# A helical minibinder against holo-[acyl-carrier-protein] synthase

Target, bacterial holo-[acyl-carrier-protein] synthase: MLGCDIIEIERIEKSILKFGDNFLKHILSDNEIVLYNKRGKKAEFAAGRFAAKEAVSKALGTGIGIDYRFTDIEILPNEHGKPYVYLKSQKKENIEISISHSRMNAVAVCIIKEAE

Starting minibinder, 94 residues: QKKFKKILEILENFSDQVTYLAVKQGDESEELEELFRFIERFLDAIERTSDVEEAFALFERFVNELEDIYEGFNNSEARRAIRRFFRRVRRLRQ

Backbone model:
């Protein structure tokens, strides 16, 4: 199963500017807000997570708000920086995610491997 | 009580949906941003109150005020999100 999403970082940046934490709490889990703050409160971080969670949702075939809220989908690095996906706090080894960004856009690709 | 926790869940999911739509529409999202501010004001007020009856009164005021402003929204995604919210509230009241 495959999902992909791209988002303009400026869209996220404008929302952060207008709404602050009220916006961020709808996109980022508490654990991800800790990372966001540690990494300098960069709009590109939040944009990357938005794109990644949308990509996961597309790969699941459900869309955000049906089975999972944005905050139910967590993307947290291990000690080496490799991102792992958690759904409702359960680590999902069969879900692979890649996040990249340019100066203007964040893109994410998700592959869900079926469990055997 | 369980009914009130359901009301909060419905409001939070409504705010999630409006947040998502506002990001996706970008510069065309002014009505969605107005709707987001409206929802968050009531969520903030409800979360600050410790009196369950006051919280129910705030929720009823939210629904009544939303009904009053609904016809002023022209954005089809905003209108769909509001109609979905009304359907969920109606089901809860049954």

The site on the target combined a hydrophobic patch, including I7, F19, F23 and F50, with polar residues such as H26 and E54 and a loop running from I64 to R69. The binder's first helix lay across the patch and reached the loop, while its second helix met target K18, F19 and H26. All structures and outcomes described here were computed, and remain plausible predictions untested by experiment.

## The first helix and the hydrophobic patch

The mutation T19→I, in the binder's first helix, increased predicted affinity. Threonine had rested against target F23 and H26, and isoleucine kept both partners while also reaching target F19, although binder V23 lost touch with target I12. A fully nonpolar side chain probably suited these aromatic surroundings better than one bearing a hydroxyl. This became the working design.

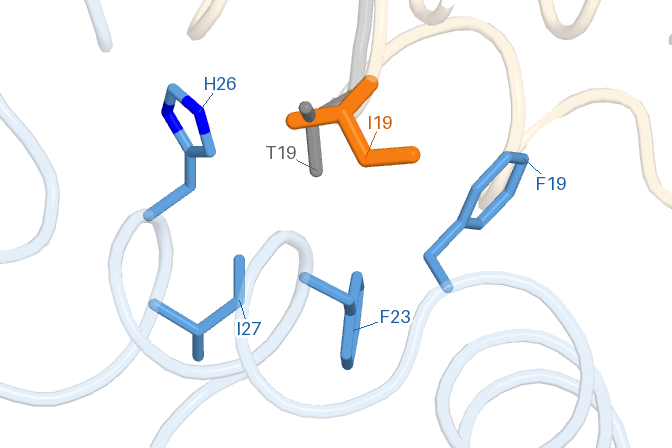
T19→I with target F19, F23, H26 and I27, showing the old side chain in gray, the new one in orange and the target's residues in blue. Dashes in these pictures mark polar contacts in a single prediction; a bond that most other predictions lack is treated as absent in the text.

Two turns earlier in the helix, E12→N left predicted binding about the same. Glutamate had formed a salt bridge with target R69, whereas asparagine simply lay against it. The charge pair apparently added little, perhaps because binder D16 also paired with that arginine. The mutation was not kept.

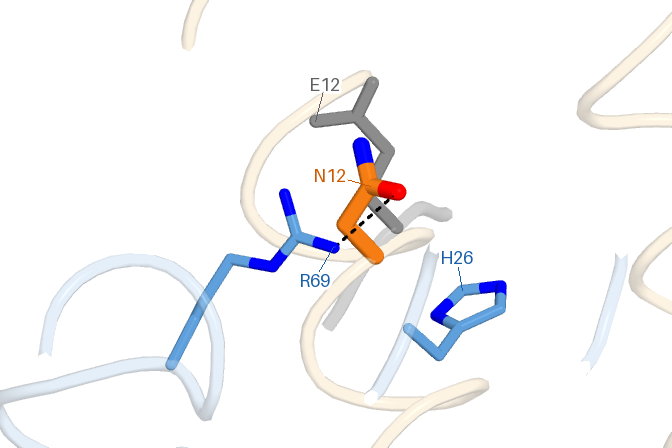
E12→N with target H26 and R69.

Combining V23→F in the first helix with F36→L in the second made predicted binding much weaker. The new ring added target I7, I12 and S15 to valine's partners, but leucine held only target F19, giving up N22 and H26. The salt bridge from binder D27 to target K14 also disappeared. This design could not apportion the damage between the mutations, and both were discarded.

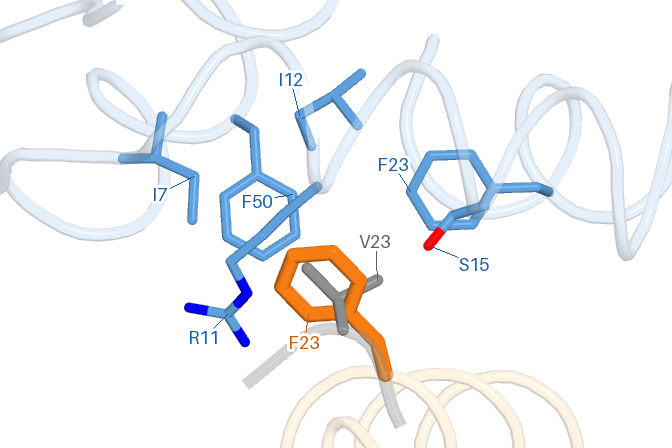
V23→F among target I7, R11, I12, S15, F23 and F50.

With S15→T in the first helix, predicted affinity was essentially unchanged. Serine's hydrogen bond to target H26 gave way to packing by threonine, and binder D16 traded its own bond to H26 for one to the backbone of target F70. Gains and losses may have balanced, and the working design retained serine.

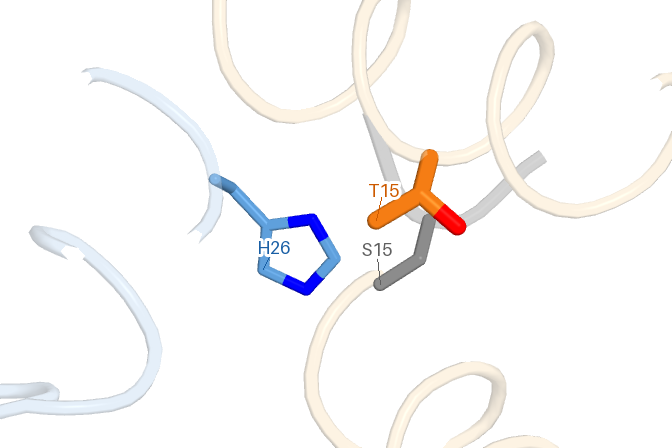
S15→T beside target H26.

## Around target E54, H26 and the loop

A design carrying Q17→K and Y20→S in the first helix and L43→E in the second was a better predicted binder. Lysine formed a hydrogen bond to the backbone of target I64, where glutamine had lacked a steady partner. Serine preserved tyrosine's hydrogen bond to target E54 and its contact with F70, but no longer reached F50. Binder E43 only grazed target H26, while D16 gained a bond to the backbone of target F70.

The new backbone bonds may have seated the helix better beside the loop, though no single mutation could be credited. All three entered the working design.

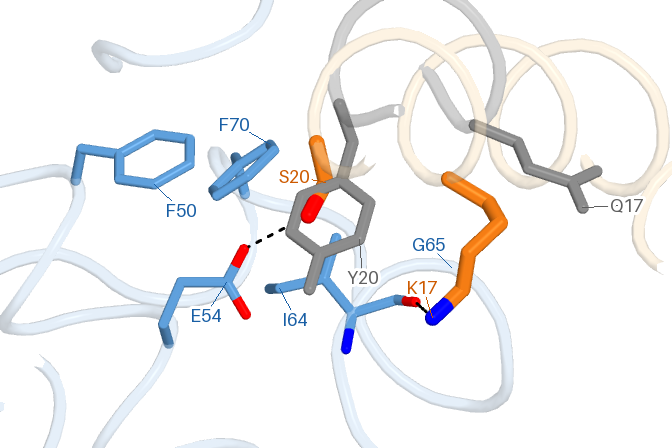
Y20→S and Q17→K with target F50, E54, I64, G65 and F70.

Predicted affinity decreased when V23→F and F36→L were joined by E40→N in the second helix. The ring at binder position 23 reached target R11 and I12, but leucine kept neither of F36's partners, target F19 and H26. Asparagine lay against F19 in place of glutamate's hydrogen bond to H26. A looser hold on that histidine by the second helix may have contributed, and the design was dropped.

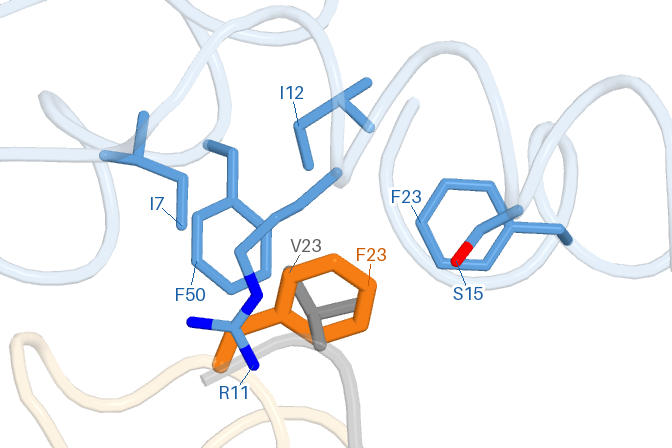
V23→F with target I7, R11, I12, S15, F23 and F50.

Together, E12→N, N13→G and F36→L weakened predicted binding. The salt bridge from binder position 12 to target R69 vanished, glycine scarcely reached target G65 where asparagine had packed, and leucine lost target H26. Binder K17 also lost its bond to the loop. Glycine tends to destabilize helices, which offered another possible cause. None of the three was retained.

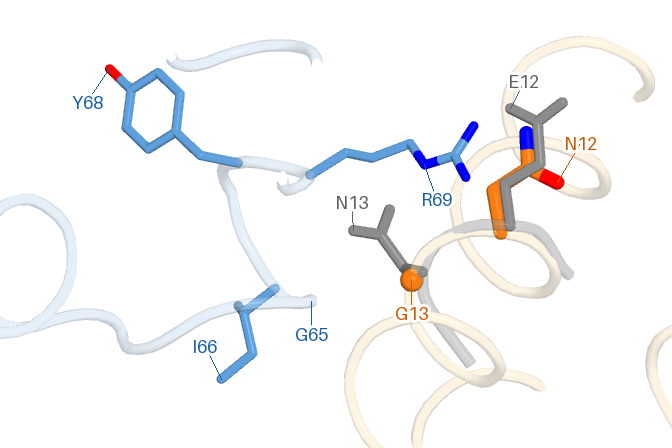
N13→G and E12→N beside target G65, I66, Y68 and R69.

The single mutation S20→I made no appreciable difference to predicted affinity. Isoleucine gave up serine's hydrogen bond to target E54 and packed against target F50 and I64 as well as F70, while binder D16 lost its hold on F70. Added nonpolar contact seemed to offset the missing hydrogen bonds. Serine stayed in the working design.

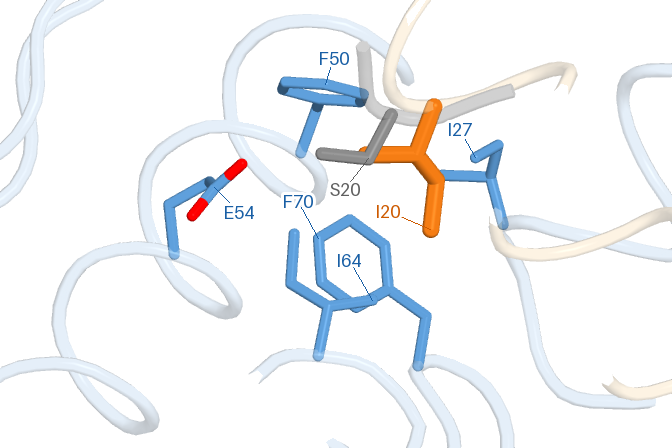
S20→I among target I27, F50, E54, I64 and F70.

## The binding face and the helices around it

In the binder's third helix, F62→A was expected neither to help nor to hurt. Neither side chain had a lasting contact with the target, consistent with that result, although removing a large hydrophobic group could still matter for folding. The mutation was left out.

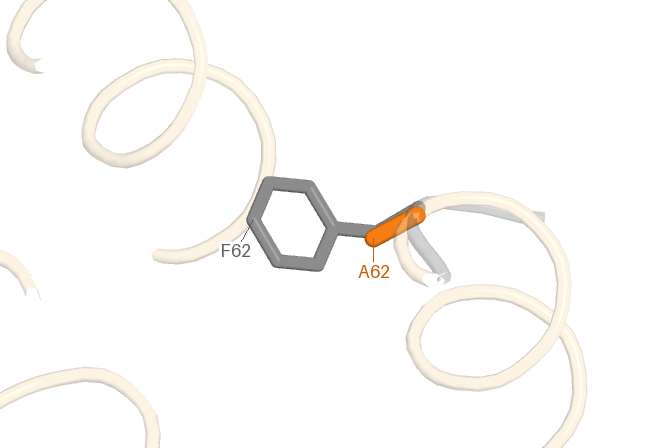
F62→A, with no target residue near enough to be drawn.

Pairing S15→T with V23→F lowered predicted affinity. Threonine leaned on target H26, which serine now only brushed, and phenylalanine again added target R11 and I12. Meanwhile binder I19 exchanged target F19 and F23 for H26 and F70, suggesting that the first helix sat differently on the patch. The pair was rejected.

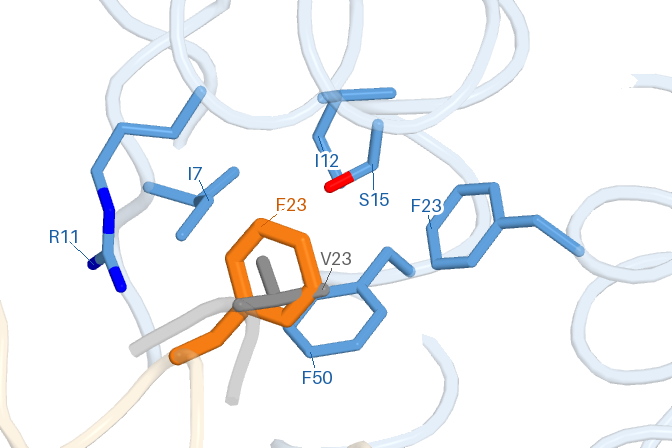
V23→F beside target I7, R11, I12, S15, F23 and F50.

Predicted binding was stronger with E12→N and E54→R, the latter in the binder's third helix. Asparagine again lay against target R69 without a salt bridge, and binder position 54 had no steady target contact before or after. Elsewhere, binder N13 gained a hydrogen bond to the backbone of target R69, and binder E43 took over the bond to target H26 from E40, which settled against target N22.

E12→N alone had been neutral in an earlier working design, but E54→R was never tried alone. The gain could have reflected the rearranged bonds or the binder's more positive charge. Both mutations were carried forward.

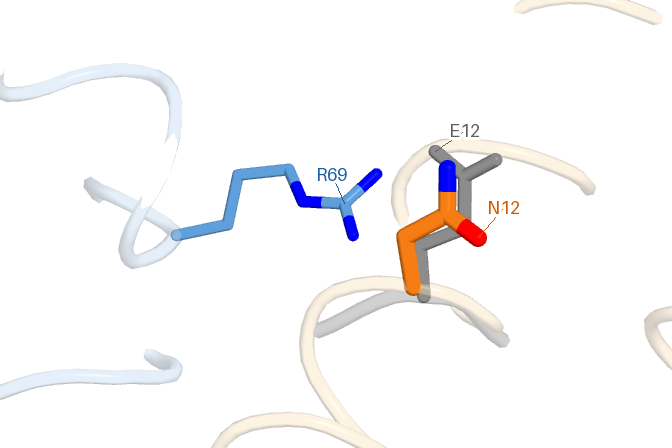
E12→N beside target R69.

The combination of E33→D, E40→N and R88→A left predicted affinity about level. In the second helix, aspartate preserved glutamate's salt bridge to target K18, and asparagine bonded to target H26 instead of N22. In the fourth helix, alanine lost arginine's packing and backbone hydrogen bond at target I66, but binder N13 picked up a bond there. These polar contacts appeared replaceable, and the working design stayed as it was.

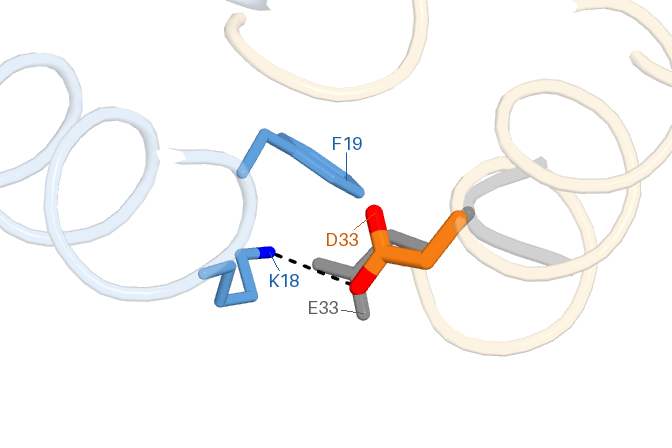
E33→D with target K18 and F19.

## The hydrophobic patch and its charged border

V23→F with R61→E gave a poorer predicted binder. Position 61, in the binder's third helix, made no stable target contact with either charge. Phenylalanine extended to target R11 and I12, while binder I19 again left target F19 and F23, and binder N13 lost its bond to target R69. The recurring pattern cast suspicion on the ring, and neither mutation was kept.

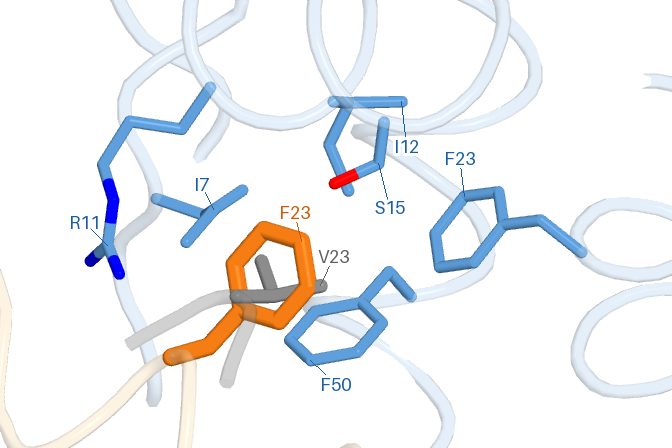
V23→F and target residues I7, R11, I12, S15, F23 and F50.

When V23→F and F36→L were applied to this working design, predicted affinity was far lower. The ring at binder position 23 again added target R11 and I12, leucine kept target F19 but lost H26, and binder I19 parted from F19. Packing by both helices appeared disturbed, and the design was set aside.

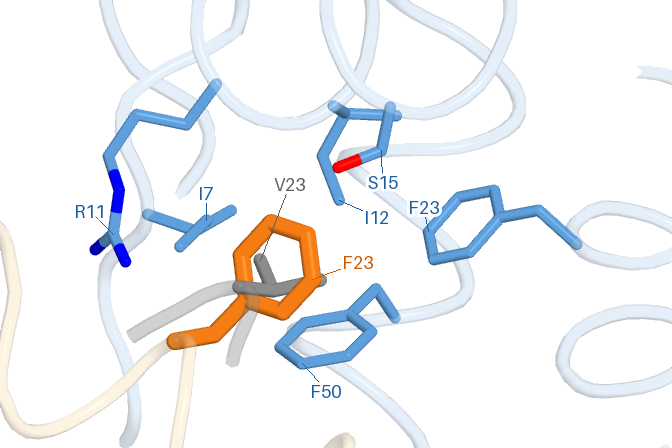
V23→F near target I7, R11, I12, S15, F23 and F50.

Reversing a charge in the second helix with R37→E had little effect on predicted binding. Glutamate rested on target F19 as arginine had, suggesting that the contact relied on the nonpolar stem common to both. Binder D27 lost its salt bridge to target K14 without an evident net cost. Arginine was retained.

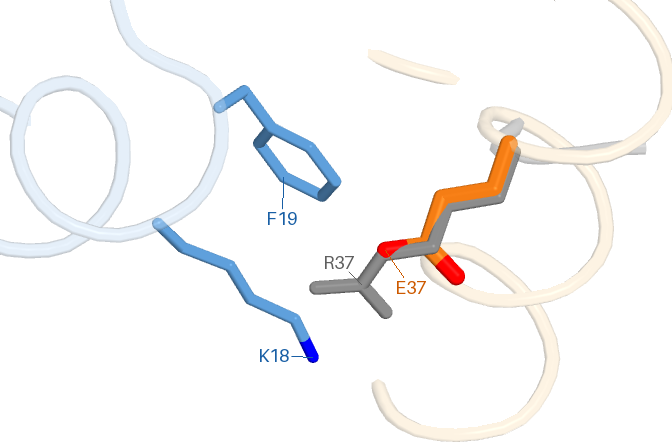
R37→E beside target K18 and F19.

The set N13→G, K24→V and S29→E was expected to hurt binding. At the end of the first helix, lysine had packed against target F50 and formed a salt bridge with target E54, despite the like charge of target K58 nearby. Valine kept only the backbone hydrogen bond to target R11. Glycine again made little contact with target G65, binder K17 lost its bond to target I64, and position 29 in the second helix remained without a steady partner. Losses at either the loop or the patch could have been responsible, and the set was discarded.

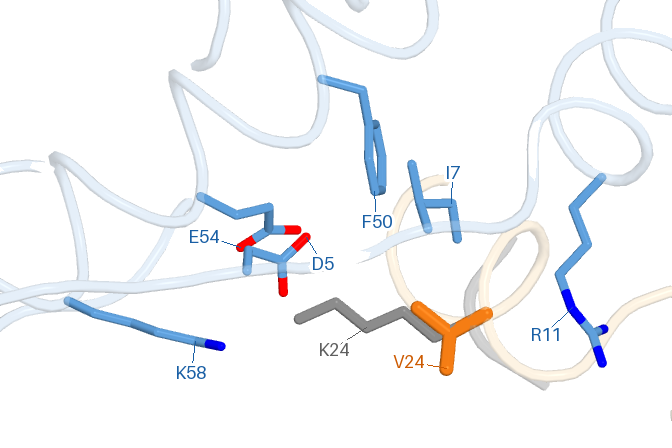
K24→V with target D5, I7, R11, F50, E54 and K58.

On its own, V23→F decreased predicted affinity. Phenylalanine kept valine's partners, target I7, F23 and F50, and added R11 and I12. However, binder I19 moved from target F19 and F23 to H26 and F70, and binder N13 lost its bond to target R69. The ring was probably too bulky to fit without costing contacts elsewhere, so valine stayed. Since the same working design had fared much worse with both V23→F and F36→L, the leucine appeared to carry a further cost in that setting.

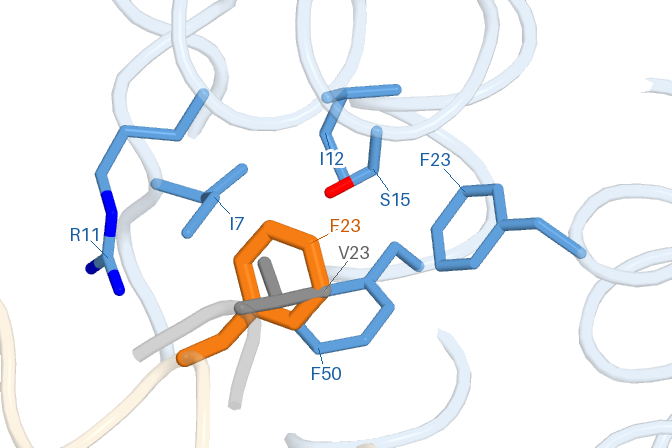
V23→F amid target I7, R11, I12, S15, F23 and F50.

## The interface as a whole

The best design carried E12→N, Q17→K, T19→I, Y20→S, L43→E and E54→R, and its predicted affinity was far higher than that of the starting binder. Its interface was modelled with confidence.

Best design: QKKFKKILEILNNFSDKVISLAVKQGDESEELEELFRFIERFEDAIERTSDVERAFALFERFVNELEDIYEGFNNSEARRAIRRFFRRVRRLRQ

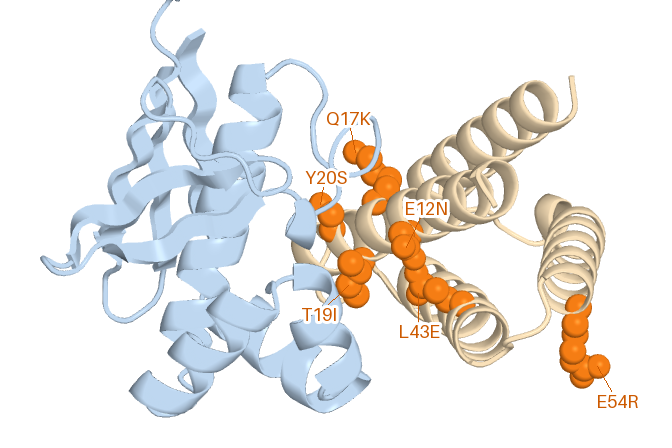
The whole complex, with the target in pale blue, the binder in pale orange and the side chains that differ from the start as orange spheres.

The predictions favored hydrophobic side chains sized to the target's patch: isoleucine at binder position 19 against target F19 and F23, a compact valine at 23 against target I7, F23 and F50, and probably an aromatic ring at 36 spanning target F19 and H26.

Around this center they favored polar side chains able to bond to the target's backbone in and beside the loop, as binder N13, D16 and K17 did. Binder K24 paired with target E54, and binder E43 bonded to target H26. Support for these choices came from contacts and combined mutations, so their individual worth remained uncertain. Binder position 20 accepted serine or isoleucine, position 12 needed no salt bridge, and position 37 tolerated either charge.

The predictions argued most clearly against phenylalanine at binder position 23, especially alongside leucine at 36, even though that ring touched more of the target than valine did. They also disfavored the combinations that placed glycine at 13, including the one with valine at 24.